Minibinder variants against an SLBB domain-containing protein

The target was an SLBB domain-containing protein from Pseudomonadota.

Target sequence: LGELRTMQVFVMGDAYKPGAYTVSALTTISQAIYYSGGFSESGALRDIQLKRGGQVIRKLDMYDLLLKGDASTDARLLPDDVVLIGSVRDTVSLDGEINRPAIYEVKPGETYKQVVQMAGG

Starting binder sequence: SLREEIYSLNDQMEETAIQVYYLKMIRRQSGLTKAESQELKDLIAKFAALEKRFNEVVEEAKAAQ

A model of the two together, with the target as the first chain:
Amino acid sequence: LGELRTMQVFVMGDAYKPGAYTVSALTTISQAIYYSGGFSESGALRDIQLKRGGQVIRKLDMYDLLLKGDASTDARLLPDDVVLIGSVRDTVSLDGEINRPAIYEVKPGETYKQVVQMAGG
Amino acid sequence: SLREEIYSLNDQMEETAIQVYYLKMIRRQSGLTKAESQELKDLIAKFAALEKRFNEVVEEAKAAQ
Repeated sequence: LGELRTMQVFVMGDAYKPGAYTVSALTTISQAIYYSGGFSESGALRDIQLKRGGQVIRKLDMYDLLLKGDASTDARLLPDDVVLIGSVRDTVSLDGEINRPAIYEVKPGETYKQVVQMAGG
Repeated sequence: SLREEIYSLNDQMEETAIQVYYLKMIRRQSGLTKAESQELKDLIAKFAALEKRFNEVVEEAKAAQ
């Protein structure tokens, strides 16, 4: 029964199309961002906050999902939740003997070795 | 059942969205090949088709209540 209902949520910050969205009750953080058109060019994949009642209740790092297959920090939304996408700050370029050569976002305190490990080696 | 189909379609939409996110991440970071660009278009179309079917099944389930 509950799965047939819709609800209003908000995707804000550096999303492609920030705003209010009417979504199914089954909608997760990652799906809500999809409906907003995804991350804007400056949108940080690793800096996503779920706000509920004005409080940050969860942080999602899309690298966990996309690079590790770990969905544990993704979550279903509740009515009036706000998904806030931050802006990219620091990146590094990895190439050569790694599984996924690309430009990677980095967080404060992460070393080159830690970033190589996220990229599969 | 219709309920089972709703959950299955939602799961497929999530999986498809993840594939779209992965390619968009690659595009931002290094660009896409022609093949990858086509794959991205196909995945976006797949998500739209799944979403349309999801909405149809939800309406069928509501009508069956």

All structures and binding effects described here were predicted, and none was measured.

1. Y21R/M25F was made on the starting binder, the first reference. Binder Tyr21 hydrogen-bonded to the backbone of target Ser30 and Tyr34 and lay against a largely nonpolar patch including Ile33, Phe39, Met62 and Leu66. Binder Met25 touched target Leu45, Tyr63, Leu66 and Leu67. Predicted affinity fell sharply, and the variant could not be placed reliably. Burying a charge or crowding in a rigid ring could each have been responsible.

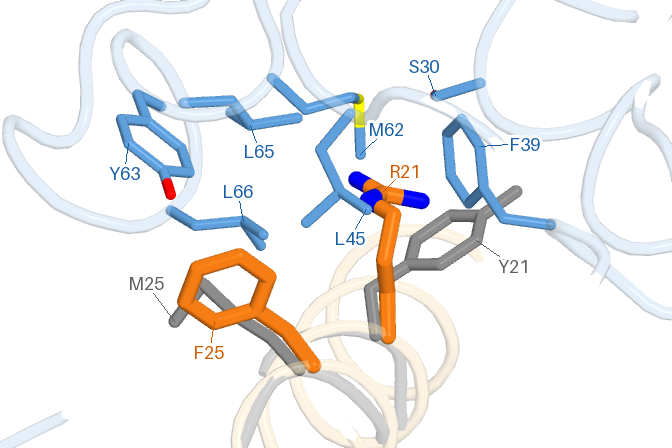
Y21R/M25F laid onto the earlier design's pose near target Phe39, Met62, Tyr63 and Leu66, with old side chains gray, new ones orange and target residues blue. Here and below, any dashes link polar atoms that lie close in one sampled model; the text follows the consensus of the predictions, so the two can differ.

2. F47L/F54Q replaced two rings on the binder's second helix: Phe47 rested on target Tyr34 and Tyr35, and Phe54 on target Ser24 and Leu26. The calculation strongly disfavored the pair and gave no dependable binding geometry. Lost aromatic packing was a plausible cause, though this variant could not apportion the blame.

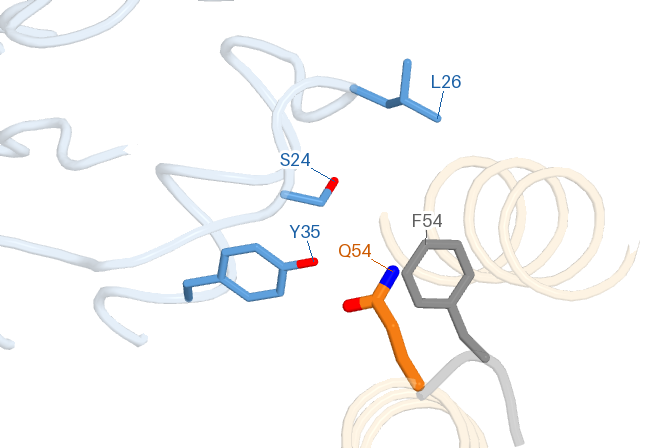
F54Q with target Ser24, Leu26 and Tyr35.

3. E14D/I26V shortened two side chains on the first helix. Binder Glu14 hydrogen-bonded to target Ser30 but sat near the like-charged target Asp74, while binder Ile26 had no persistent contact. Predicted affinity rose, and this variant became the reference. Asp14 packed against and hydrogen-bonded to target Gln31, and Val26 grazed target Arg100, which gained a hydrogen bond from binder Gln29. Less repulsion from Asp74 may have helped, but the two edits came together.

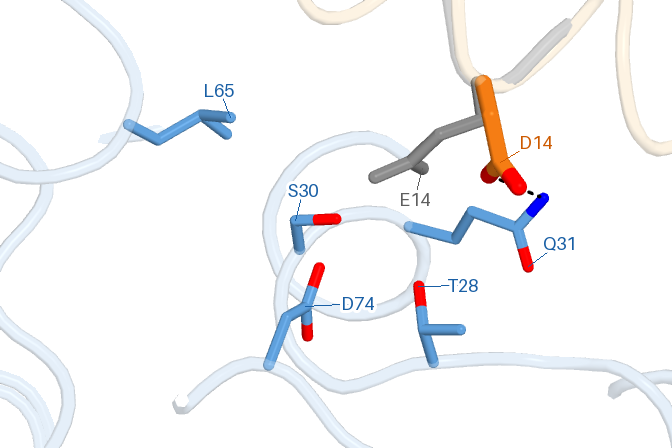
E14D with target Thr28, Ser30, Gln31 and Asp74.

4. In N10L/V26P, the binder gave up Asn10, which touched target Leu26 and hydrogen-bonded to Gln31, and Val26, at the edge of target Arg100. The variant scored far below the reference in the calculation. Leu10 kept only the Leu26 contact and Pro26 met target Ala102, while binder Arg28 lost its hydrogen bonds and salt bridge. Proline may have distorted the helix leading to Arg28, and the missing Asn10 bond may have added to the cost.

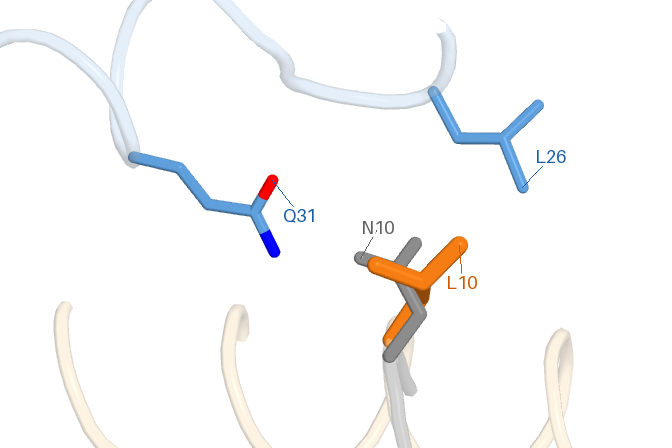
N10L with target Leu26 and Gln31.

5. R28K exchanged one positive side chain for another. Binder Arg28 hydrogen-bonded to the backbone of target Ser40 and Gly43 and formed a salt bridge with Glu105. The predicted effect was negative. Lys28 bonded only to the backbone of target Glu41. Charge alone was apparently insufficient, perhaps because arginine's broad guanidinium group could bridge the loop and Glu105 at once.

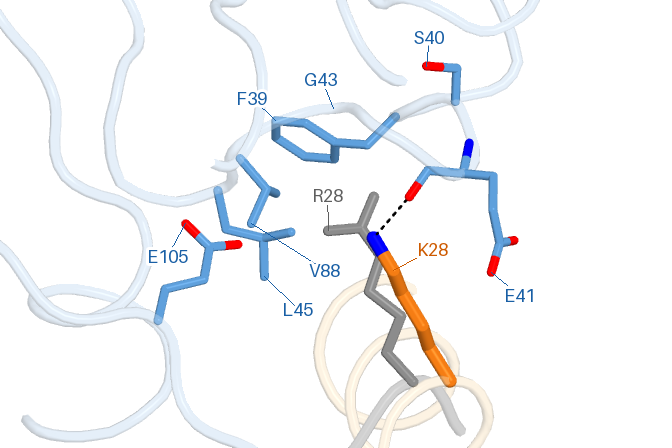
R28K with target Ser40, Glu41, Gly43 and Glu105.

6. M25L/K62R altered binder Met25, set against target Leu45, Tyr63, Leu66 and Leu67, and binder Lys62, which lay on target Leu4. Predicted affinity fell. Arg62 added a hydrogen bond to the Leu4 backbone, but Leu25 no longer reached Leu66 or Leu67. Methionine's longer, flexible chain probably filled this patch better, although neither edit was tested alone.

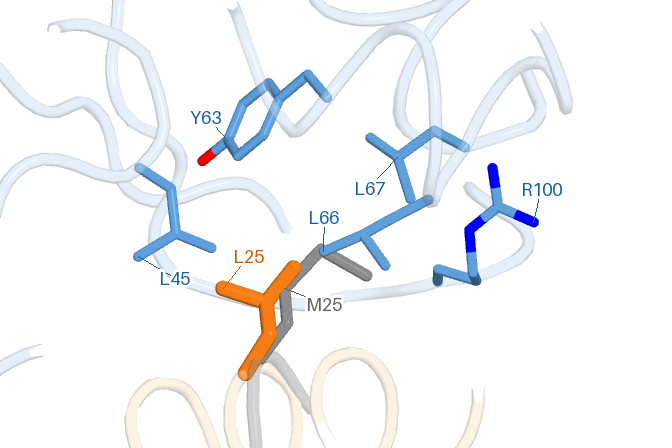
M25L with target Leu45, Tyr63, Leu66 and Leu67.

7. Y22I put a branched aliphatic side chain in place of binder Tyr22, which leaned on target Leu66. The edit was disfavored by the calculation. Ile22 still touched Leu66, while binder Gln29 lost its hydrogen bond to target Arg100. The ring may have offered a broader packing surface, but the contacts did not establish that.

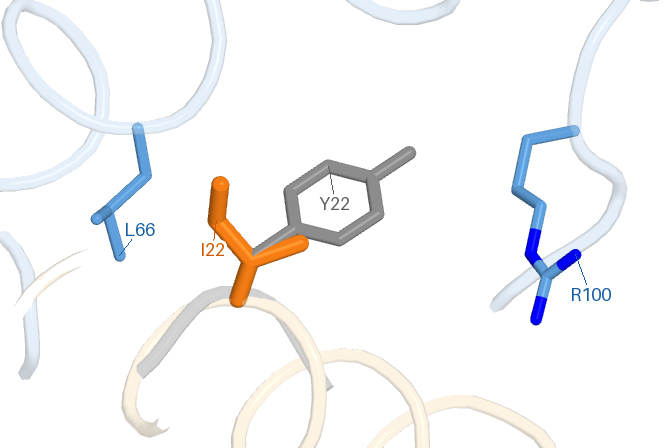
Y22I with target Leu66 and Arg100.

8. R28N placed a short, neutral amide where binder Arg28 had linked the target's Ser40 and Gly43 backbone with Glu105. It was predicted to be damaging. Asn28 made no lasting contact, and nearby binder Met25 and Gln29 also lost interactions. Asparagine seemed to lack both the reach and the charge for this site.

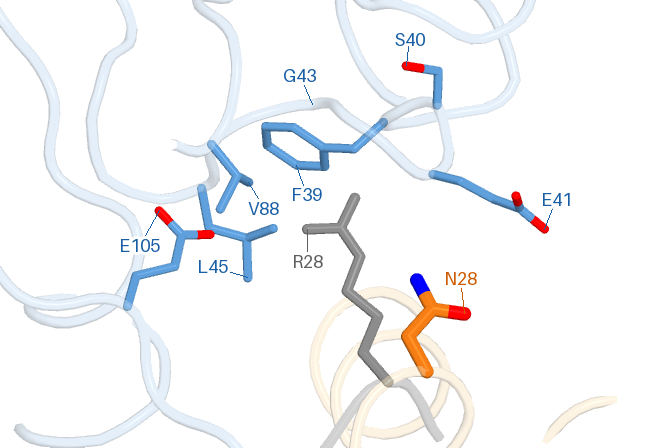
R28N with target Ser40, Gly43 and Glu105.

9. D14E restored glutamate in place of binder Asp14, the partner of target Gln31, while keeping Val26. Predicted affinity dropped. Glu14 returned to target Ser30 and again approached Asp74. This single edit showed that aspartate contributed to the reference's modelled advantage, probably by holding its charge farther from the target's carboxylate.

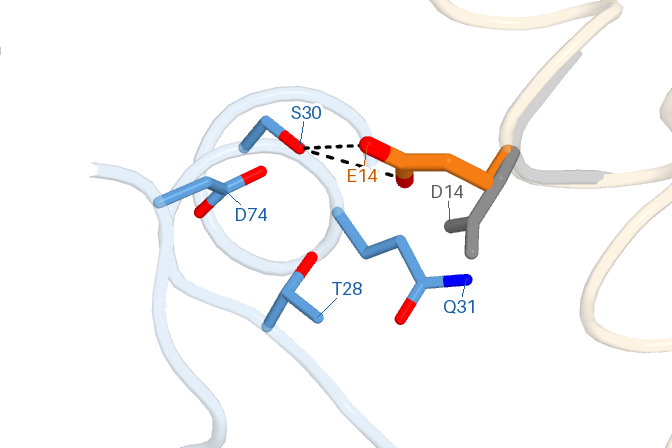
D14E with target Ser30, Gln31 and Asp74.

10. I18L/E51R changed binder Ile18, which packed against target Leu65, and binder Glu51, which only brushed target Tyr35. The pair was predicted to be tolerated, with about the same result as the reference, and was not kept. Leu18 preserved the Leu65 contact and Arg51 settled against Tyr35. Both positions seemed permissive, unless the effects cancelled. The bond from binder Gln29 to target Arg100 disappeared here too, so its loss alone was a poor explanation for other outcomes.

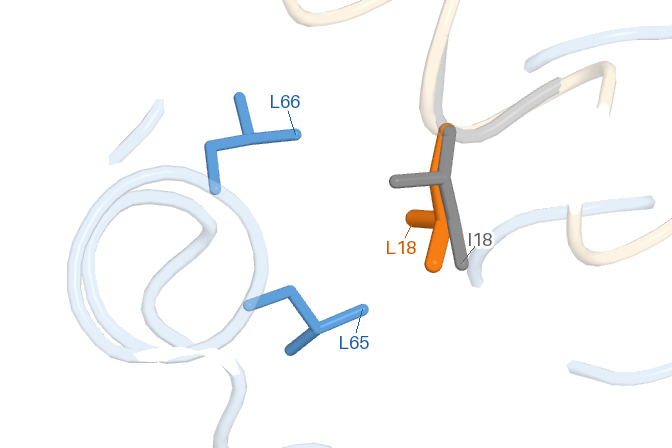
I18L with target Leu65 and Leu66.

11. F47L, now made alone, removed the binder ring that lay against target Tyr34 and Tyr35. The predicted effect was strongly negative. Leu47 touched only Tyr34, and binder Ala17 and Val20 lost their packing on that same tyrosine. Phe47 therefore appeared to organize a cluster involving both binder helices. This edit could have accounted for the drop in variant 2, leaving the effect of F54Q unresolved.

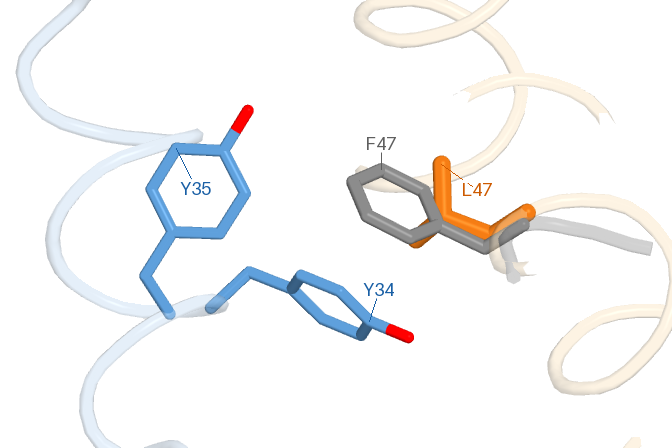
F47L with target Tyr34 and Tyr35.

12. Y22L/E51M introduced aliphatic side chains at binder Tyr22, on target Leu66, and binder Glu51, at the fringe of target Tyr35. Predicted affinity fell steeply. Leu22 retained the Leu66 contact and Met51 packed on Tyr35, but binder Met25 came away from target Leu66 and Leu67. Tyr22 may have helped seat its neighbor, though a cost from Met51 could not be excluded.

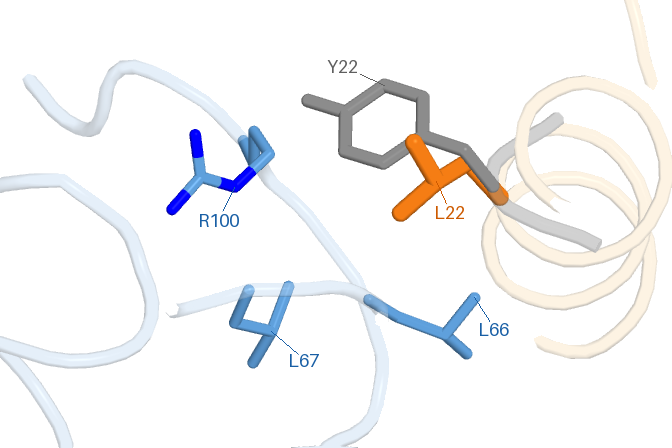
Y22L with target Leu66, Leu67 and Arg100.

13. Q29I/I44A involved binder Gln29, which touched target Ala102 and hydrogen-bonded to Arg100 and the Ile103 backbone, and binder Ile44, which skimmed target Tyr34. The combination was predicted to be very damaging. Ile29 packed on target Ala102 and Tyr104 and kept the main-chain bond to Ile103, but its side chain could not hydrogen-bond. Ala44 remained marginal to the interface. Either the lost amide or weaker packing between the binder's helices could have been the cause.

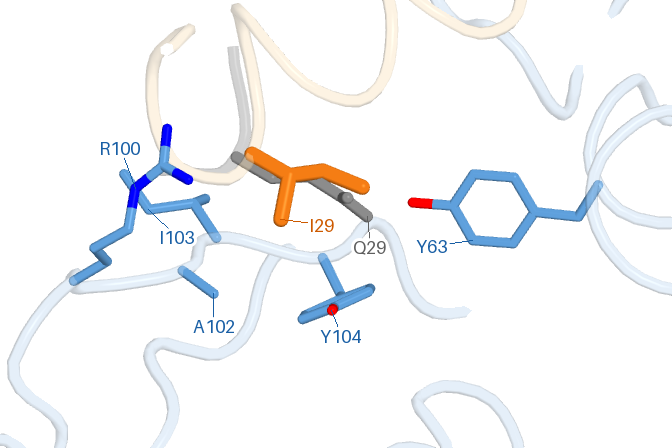
Q29I with target Arg100, Ala102, Ile103 and Tyr104.

14. R28W substituted a large aromatic group for binder Arg28, with its bonds to target Ser40, Gly43 and Glu105. The variant's computed affinity was below the reference's. Trp28 lay against target Ile103 and Glu105, without the salt bridge or the bonds to the loop. Together with lysine and asparagine, it suggested that the site needed arginine's combination of length, charge and hydrogen-bond donors.

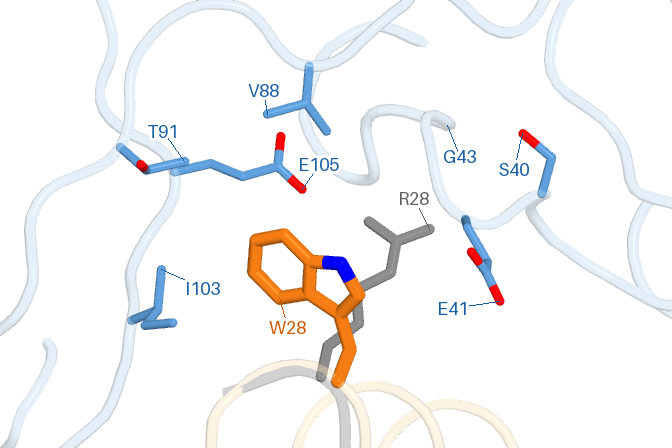
R28W with target Ser40, Gly43, Ile103 and Glu105.

15. Y22E put an acid at binder Tyr22, next to target Leu66. The calculation disfavored it. Glu22 still touched Leu66, but binder Met25 lost target Leu67, and binder Gln29 lost its Arg100 bond and its main-chain bond to Ile103. Since isoleucine had also lowered predicted affinity, the missing ring seemed a likelier common cause than the charge.

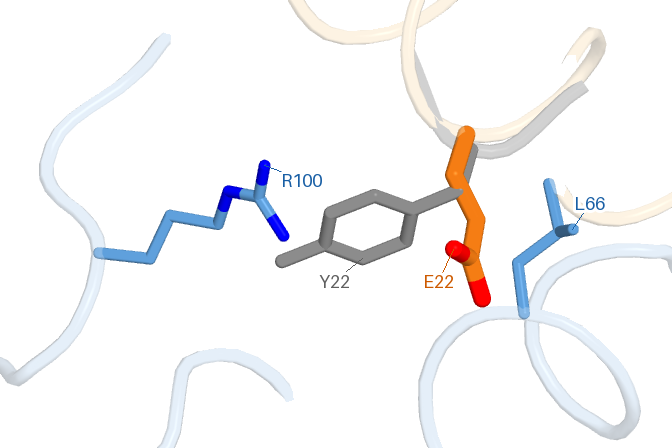
Y22E with target Leu66 and Arg100.

16. Y21L reduced binder Tyr21, which hydrogen-bonded to the backbone of target Ser30 and Tyr34 and packed widely, from Ile33 and Phe39 to Met62 and Leu66. The edit was predicted to be advantageous and became the new reference. Leu21 touched only target Ser30 and Ile33, while binder Asn10 gained a bond to the target's Leu26 backbone and binder Asp14 engaged target Thr28. A smaller nonpolar side chain may have let the helix sit more comfortably, without the charge that arginine brought in variant 1.

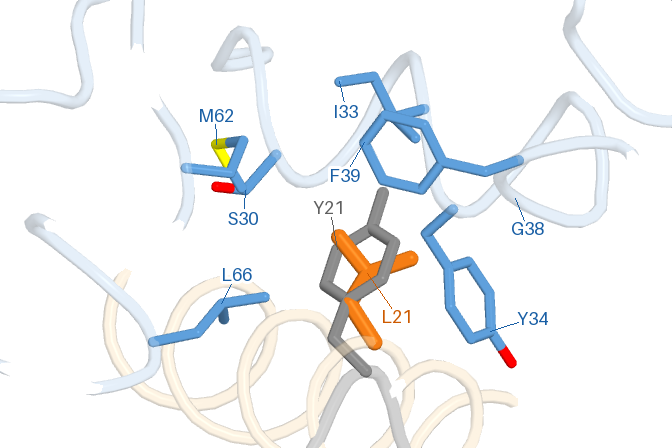
Y21L with target Ser30, Ile33, Tyr34, Phe39 and Met62.

17. Y7N replaced binder Tyr7, which rested on target Glu3, Leu26 and Arg76. Predicted affinity was essentially unchanged, and the reference was retained. Asn7 made only glancing contact with Leu26 and Arg76, suggesting that the ring's packing contributed little overall.

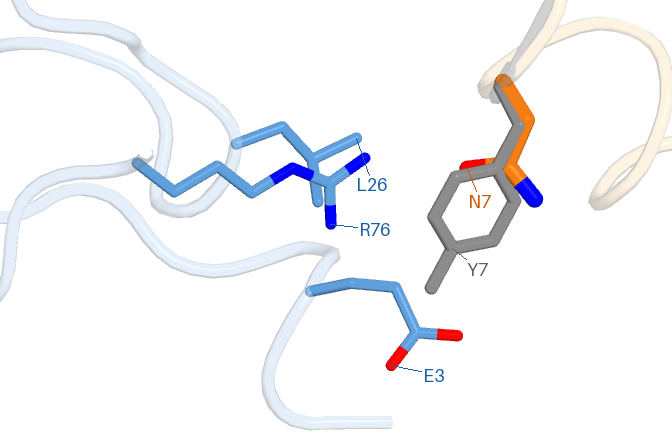
Y7N with target Glu3, Leu26 and Arg76.

The best design was variant 16, which carried E14D/Y21L/I26V. Its predicted affinity was far above that of the starting binder, and its interface was modelled with confidence.

Final binder sequence: SLREEIYSLNDQMDETAIQVLYLKMVRRQSGLTKAESQELKDLIAKFAALEKRFNEVVEEAKAAQ

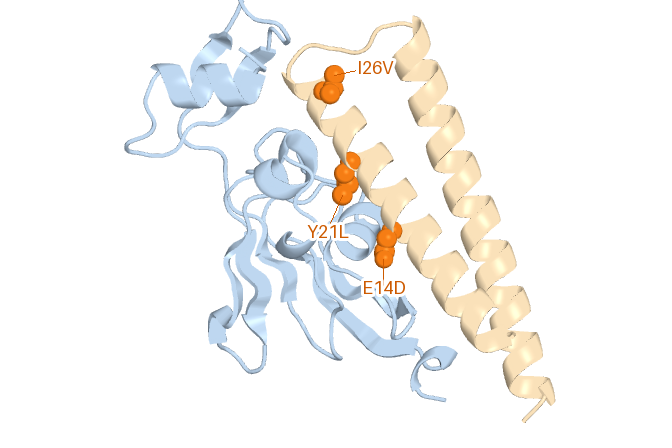
The whole final complex, with the target pale blue, the binder pale orange and the side chains that differ from the start as orange spheres.

For this target, the predictions favored a nonpolar center flanked by specific polar contacts. The clearest binder preferences were Phe47 against target Tyr34 and Tyr35, a compact Leu21 against Ser30 and Ile33, an aromatic Tyr22 on Leu66, a short Asp14 near Thr28 and Gln31, and Arg28 spanning the Ser40 to Gly43 loop and Glu105. Support came only from paired edits for keeping a flexible Met25 on the target's leucine-rich patch and hydrogen-bonding amides at binder positions 10 and 29. Binder Phe54 packed on target Ser24 and Leu26, but its importance remained unsettled. Binder positions 7, 18 and 51 appeared to allow some variation.

The calculations argued against extending an acid toward target Asp74, removing the rings at binder positions 22 and 47, and replacing Arg28, even with lysine. Less certainly, they also disfavored a charge at position 21 and a proline at position 26.